# A minibinder against an E. coli pilus chaperone

The starting design is a 67-residue minibinder that pairs edge to edge with strands of its target, a fimbria/pilus chaperone family protein from Escherichia coli. Every structure here is computed, and every gain, loss or tie is an estimate rather than a measurement.

Target: KFIHTWLRFGEIMRGSLRTQPVIRVEAGQVQQVRFLLQATVPLQSEELKRVTFEGIPPKDDKSSRVTVSIRQDLPVLIHPASLPEERETWKFLEWRKNGDQIEISNPSNYVVRMTLQFKTLPSGKTGAINKTYFLPHTSTTTALTNATDTKVEFYPASRYGYRGNKYVTDLK

Starting design: MSAKIEIVIELPDGSSASFPLPLDEPPPPNDPVVIRKRGGGRATVVKPDPRLKPVDNEPWIYIDLRR

Folding the sequences together gives this model.
């Protein structure tokens, strides 16, 4: 157990990572870390930010032991005041064939979440994405195993990240 | 005894919400934290139906600014 811990923390609340301060926290103490939500008004799209926390154990120069830190990186999804609730955001995704690749576009103002794997139909070949979410107004590409497939099948996720029912849409 | 942090998020209307996070343990299972302006900035933890499967292993913090 640590007698004390150095706390490093940071946030990206306005689209850039700030310098991470480092403070000392004694064992058995609770350190408050305060984030002021300033830049959310007037947003037009959901934003995904991250806050990071790292417990850095005290240095021990008497020992050749490697000390291990624990780092936590927490996503913060901000839903702007002017944006209506949308329960089925995965329906906004556009899936297009481009040679041996699929381009997946999210033209909406919402962060869209889904599982990492999908299938193309009718062949049933498995495709994959690198992240469980798509930021507003972004596109990504992934491999297309069978170029004659005409549909994709995937499991969307709710806003809170829980798997929903299977969804099938056109692969254009 | 472990060091702990209390994350405090202050909303534009001056209300705030907080939740604890241990520094020297892995985070708990994926339980999202929801902070709603309509709820006076109160933070709630969404406890899933145990039959539901999360799509990732991260507890997202959701801040809803709608009135």

Binder strand 1 runs along target Gln29 to Leu37, and strand 4 along target Pro75 to His79. The loop leading into strand 4 reaches the target's Tyr162 region. Each variant is built on and compared with the parent sequence, the best design so far.

## Strand 4, its flanking loops and strand 1

I61S with R66F gives a large predicted loss. In the parent, strand 4's Ile61 rests against target Leu74 and Val76, while Arg66, near the C-terminus, forms a salt bridge with target Glu85. The variant cannot be placed reliably, and losing either the hydrophobic contact or the charge pair could be responsible.

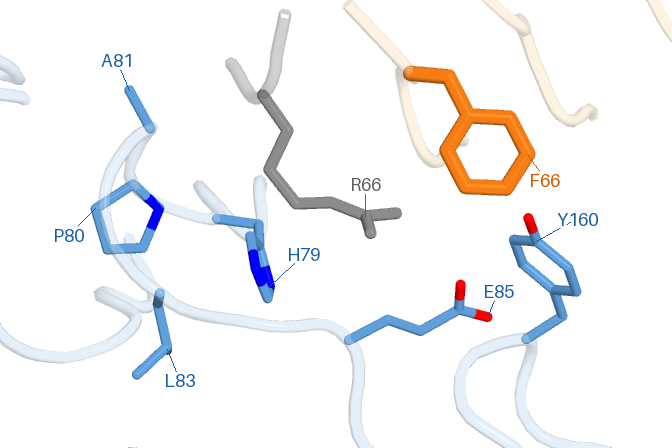
R66F overlaid on the parent's pose near target His79, Ala81 and Glu85, with the old side chain gray, the new one orange and target residues blue. Only one of the repeated predictions is pictured each time, with dashes for its possible hydrogen bonds; some don't hold up in repeat predictions, and the text doesn't count them.

P59F ranks better and enters the parent sequence. Both proline and phenylalanine, just before strand 4, touch target Leu74, but the larger ring may cover it more fully. Elsewhere, binder Val46 reaches target Tyr160 and binder Pro32 leaves target Tyr162.

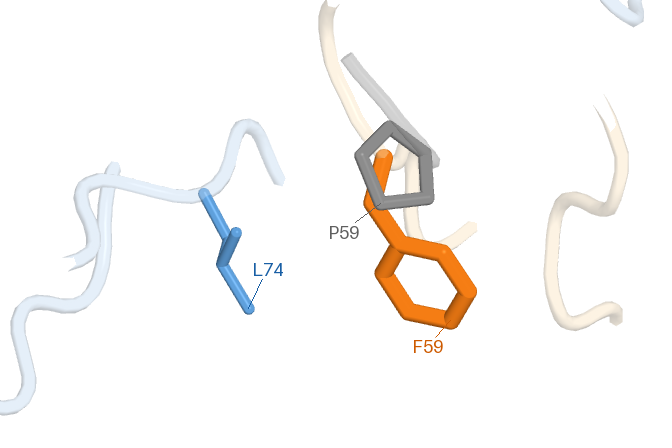
P59F beside target Leu74.

I7D scores far below the parent. Strand 1's Ile7 sits against target Phe35 and Phe53, and with aspartate no dependable pose emerges. Burying a charge among aromatic rings is the likely cost.

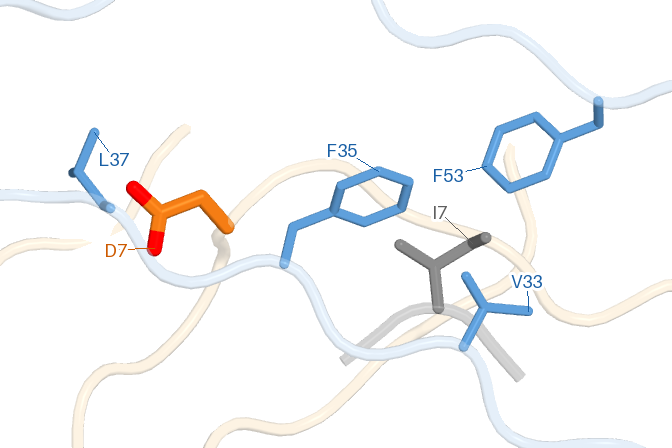
I7D overlaid on the parent's pose near target Phe35 and Phe53.

Combining I5S, E10F, W60A and I63T sharply reduces predicted binding. The pose becomes uncertain. Binder Ile5, Trp60 and Ile63 all give up hydrophobic bulk on the pairing strands, including the ring that spans target Leu48, Pro75 and Leu77. Binder Glu10 also surrenders the charge that pairs with target Arg34, so no single swap can be blamed.

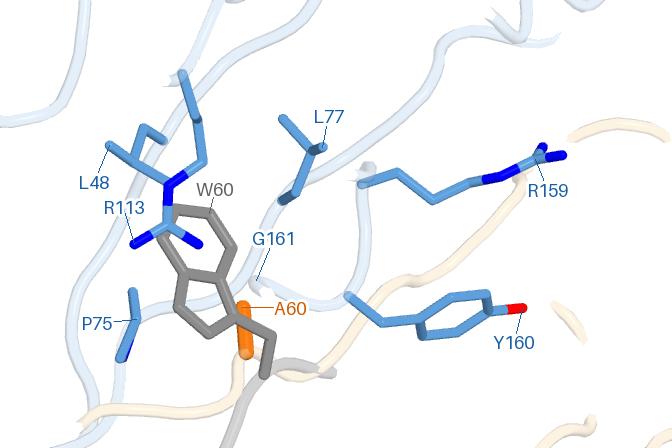
W60A among target Leu48, Pro75, Leu77 and Arg113.

E6H leaves predicted binding about unchanged, and the parent stays. Histidine keeps strand 1's backbone hydrogen bonds to target Gln31 and Val33 and adds contact with target Val30. This position probably contributes mainly through its backbone.

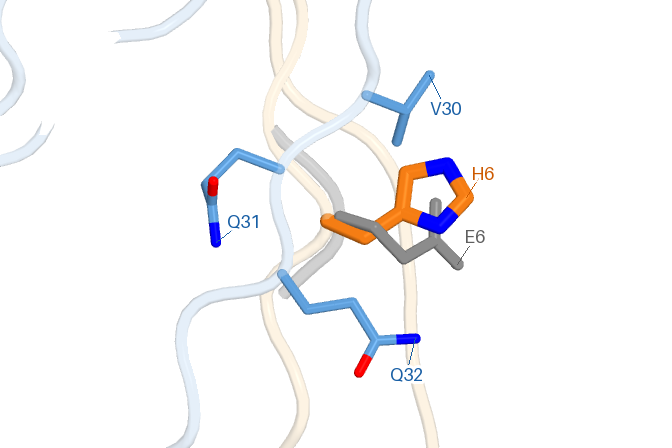
E6H beside target Val30, Gln31 and Gln32.

## The paired strands and their neighbors

The variant with P20Q, G39R, V45R and Y62I brings a predicted gain, and all four swaps carry forward. On strand 4, Ile62 keeps tyrosine's contacts with target Leu77, Arg159 and Tyr160 without its hydrogen bond to His79. Strand 2's Gln20 now meets target Val30, while neither new loop arginine holds a steady contact. The hydrogen bond appears dispensable, but the source of the gain is unresolved.

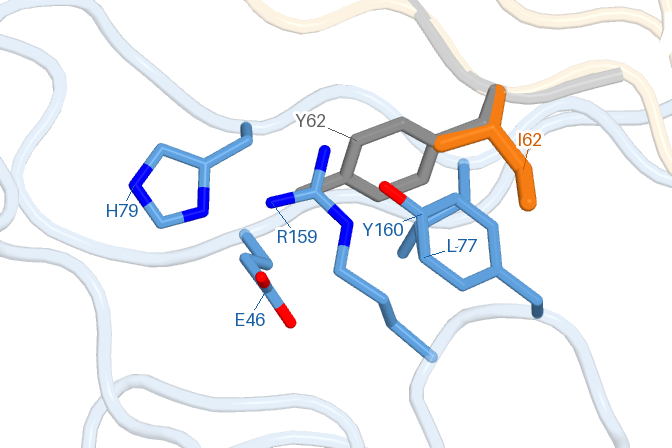
Y62I near target Leu77, His79, Arg159 and Tyr160.

Together, E6N, W60Q, I61W and R66H rank far worse. No trustworthy pose results, so the explanation rests on the parent. Glutamine probably cannot replace the broad nonpolar face of binder Trp60, tryptophan at 61 may crowd target Leu74 and Val76, and histidine is a poor salt-bridge partner for target Glu85.

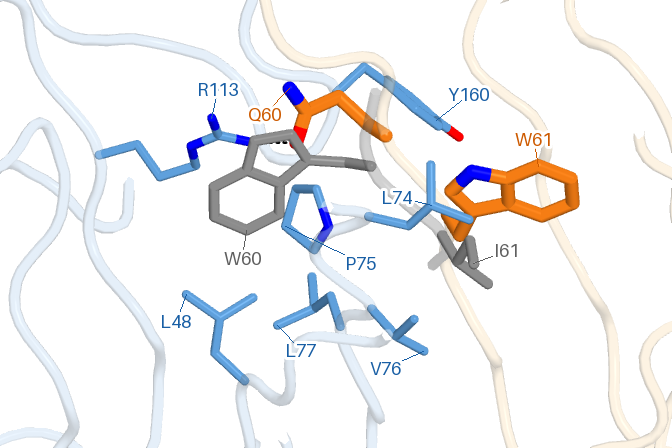
I61W and W60Q near target Leu48, Leu74, Val76 and Leu77.

A3L, L11K, L21K and I61M produce a large predicted loss. Strand 2's Leu21 lies against target Phe53, whereas lysine hydrogen-bonds to target Gln72 instead. Binder Leu3 shifts from target Val25 to Thr5 and Ala27, and binder Lys4 loses its backbone bond to target Gln29. Binder Met61 and Lys11 keep their predecessors' partners, which suggests, without proving, that the trouble lies around positions 3 and 21.

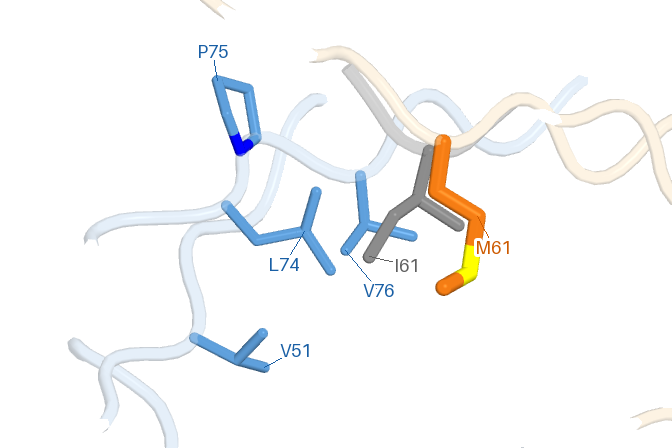
I61M beside target Leu74, Pro75 and Val76.

L11Q with I63L scores level with the parent and is not kept. Binder position 11 only grazes the target either way. On strand 4, Leu63 trades target Leu37 and Val76 for Ile78 while preserving the backbone pairing, apparently an even exchange.

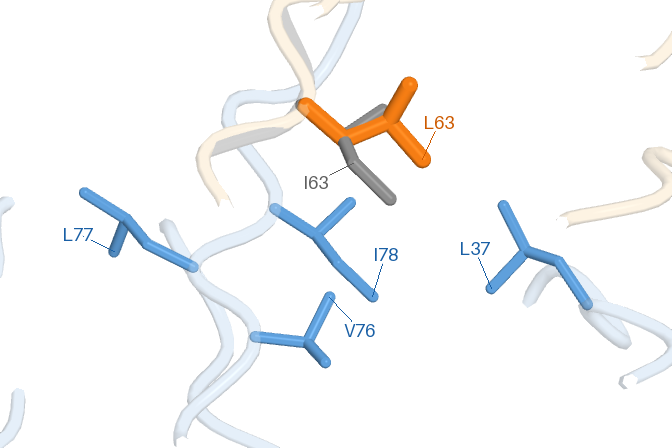
I63L among target Leu37, Val76 and Ile78.

With I7L and R36N, predicted binding is improved, and both join the parent sequence. Binder Leu7 still meets target Phe35 and Phe53, while strand 3's Asn36 drops arginine's hydrogen bond to target Tyr160. Binder Asp64 also gains contact with target His79. Leucine may fit the aromatic patch better, though neither swap is tested alone.

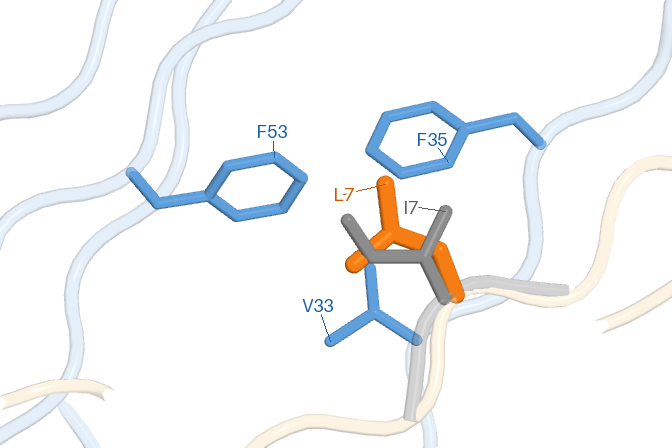
I7L against target Val33, Phe35 and Phe53.

## The loops and the middle of strand 1

E58G makes little difference to the ranking and is set aside. Glycine removes this loop position's salt bridge to target Arg50 and its contact with Pro75. Charge pairs compete with water, which may explain why this one seems worth so little.

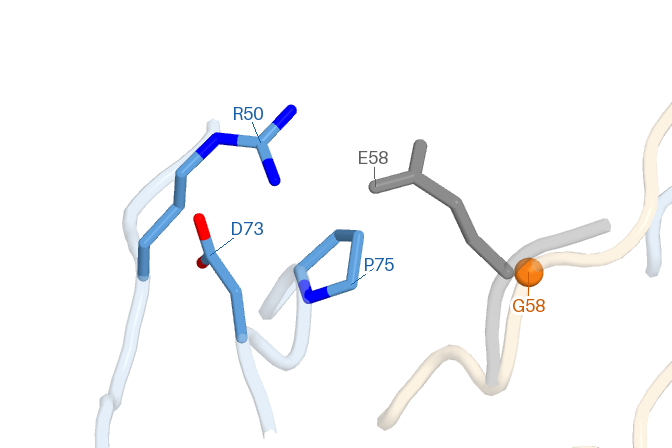
E58G near target Arg50, Asp73 and Pro75.

A variant carrying D24L, N30V, V55N and I61V falls far below the parent. Binder Val55 nestles among target Met114, Thr115 and Ala157 and bonds to the backbone of Gly161; asparagine loses that seat, and neighboring loop bonds disappear too. Binder Val30 loses target Tyr162 and binder Val61 loses target Leu74, while binder Leu24 gains target Thr5 and Gly55. A loosened loop is plausibly part of the cost.

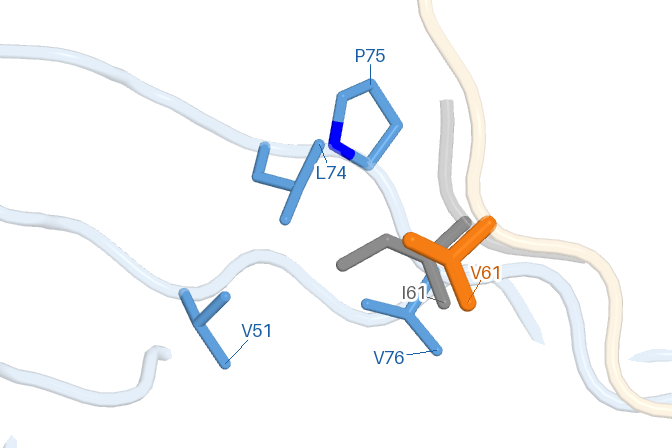
I61V beside target Leu74, Pro75 and Val76.

For V8A, predicted binding is essentially unchanged, so valine stays. Alanine still touches target Gln32 and Arg34 and keeps strand 1's backbone bonds to target Val33 and Phe35. A branched side chain seems unnecessary here.

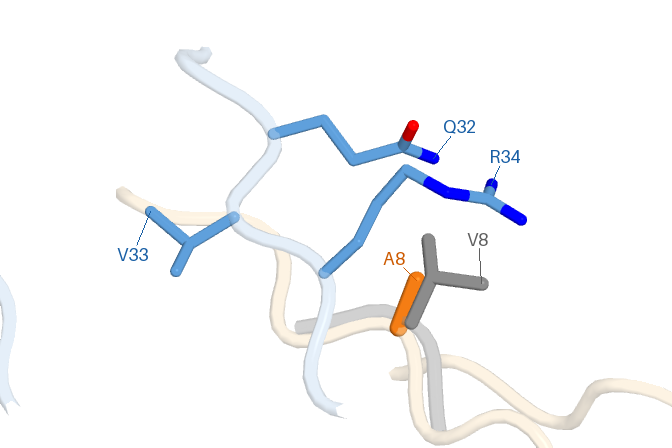
V8A beside target Gln32, Val33 and Arg34.

D56S ranks alongside the parent and is not adopted. The loop aspartate forms a salt bridge with target Arg113 and a hydrogen bond with Thr132, whereas serine only brushes them. As at binder position 58, the charge pair appears to add little.

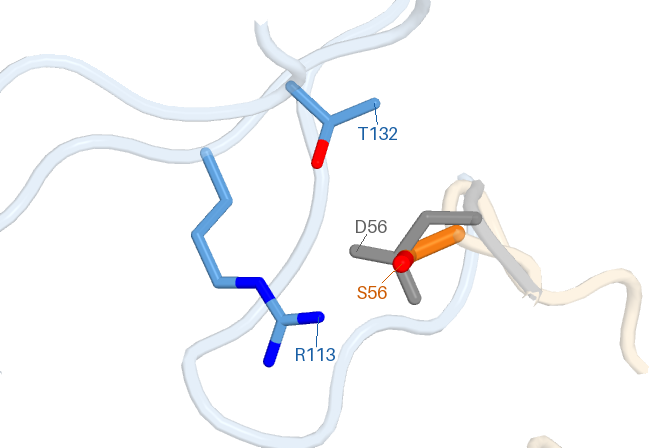
D56S near target Arg113 and Thr132.

I9V, P12V, L23K and R39L together greatly reduce predicted binding. In the binder's loops, Lys23 loses leucine's contact with target Leu7, Val12 moves from target Leu37 and Ala39 to Gln38, and Leu39 makes no lasting contact. Binder Val9 gains target Leu37, but binder Ile5 leaves target Phe53. A charge beside this hydrophobic patch may be costly, as may losing proline's rigidity.

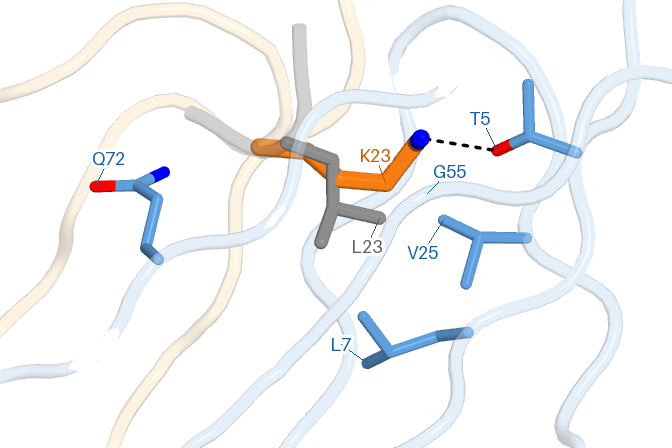
L23K near target Thr5, Leu7 and Val25.

V8N scores about the same as the parent, which is retained. Asparagine gives up contact with target Arg34 but preserves the strand pairing. Like alanine, it suggests that the backbone matters most at this position.

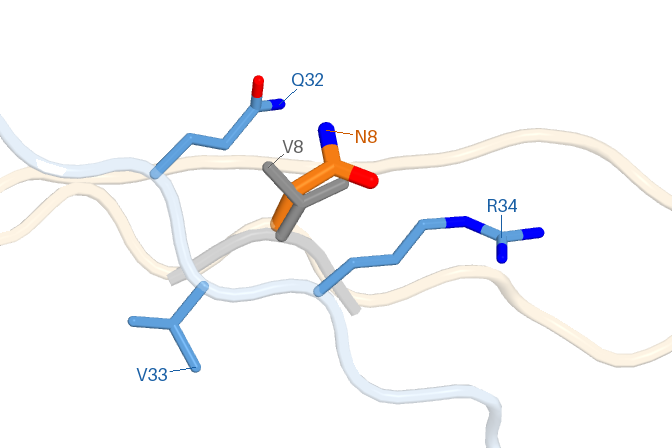
V8N beside target Gln32, Val33 and Arg34.

D31L yields no clear predicted gain or loss and is left out. Either loop residue merely skims target Tyr162, so the added hydrophobic surface probably finds little to cover.

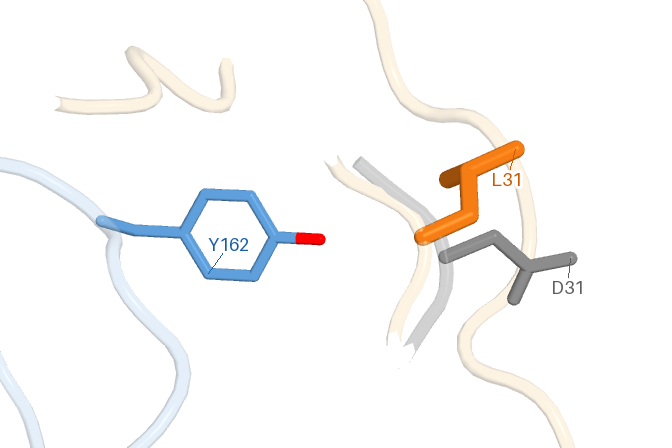
D31L near target Tyr162.

## The C-terminal tail and the hydrophobic strand contacts

L65M with R66N ranks worse. In the tail, Met65 keeps leucine's contacts with target His79, Pro80 and Ala81. Binder Asn66 exchanges arginine's packing and its salt bridge to target Glu85 for a hydrogen bond to the backbone of target Leu83. That makes R66N the likelier cause, though it is not isolated.

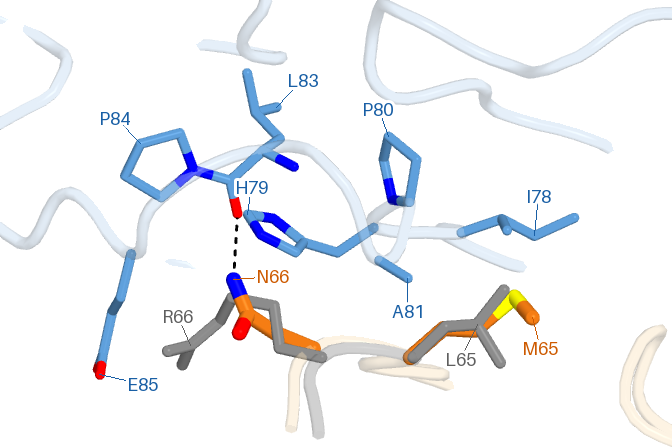
R66N and L65M near target His79, Pro80, Ala81, Leu83 and Glu85.

With L7W, P22S, W60F and I62N, predicted binding is reduced. Binder Trp7 adds contact with target Val51, and binder Ser22 keeps the backbone bond to target Gln72. On strand 4, Phe60 no longer reaches target Tyr133, and binder Asn62 loses target Leu77 and Arg159. Thinner packing along that strand may account for the loss.

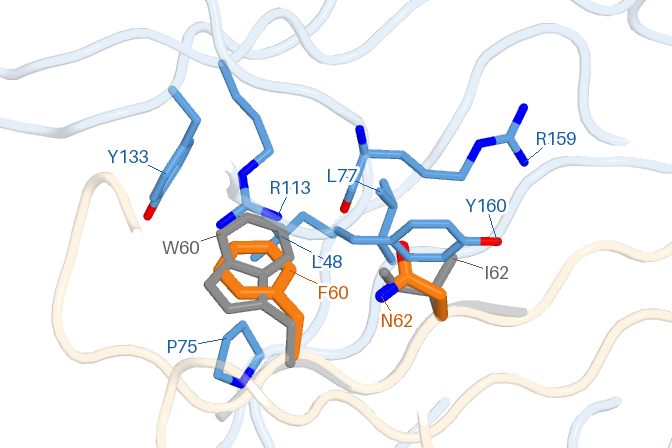
W60F and I62N near target Leu48, Leu77, Tyr133 and Tyr160.

## The whole interface

The best design overall carries I7L, P20Q, R36N, G39R, V45R, P59F and Y62I. It ranks far better than the start, and its interface is predicted with confidence.

Final design: MSAKIELVIELPDGSSASFQLPLDEPPPPNDPVVINKRRGGRATRVKPDPRLKPVDNEFWIIIDLRR

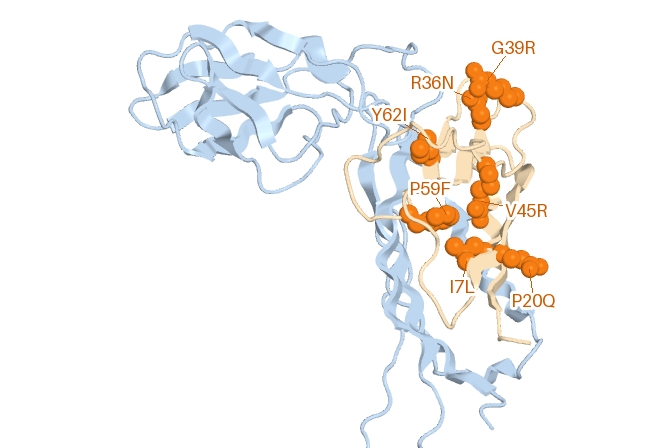
The final complex, with the target pale blue, the binder pale orange and side chains that differ from the start as orange spheres.

The predictions favor a binder that pairs strands 1 and 4 with the target's backbone and covers the adjoining nonpolar surfaces. On strand 1, that means aliphatic residues such as Ile5 and Leu7 against target Val33, Phe35 and Phe53. Around strand 4, they favor phenylalanine at 59, tryptophan at 60, isoleucine at 61 and 62, and isoleucine or leucine at 63. Binder Leu21, Leu23, Val55 and Arg66 also look worth keeping. Apart from positions 7 and 59, these preferences rest on swaps made in groups.

Binder positions 6, 8, 31, 56 and 58 tolerate the single swaps tried, even where a salt bridge disappears. What the predictions disfavor is charge in or beside the target's aromatic patch, small or polar replacements for strand 4's hydrophobic residues, and combinations that unseat the binder's Val55 loop.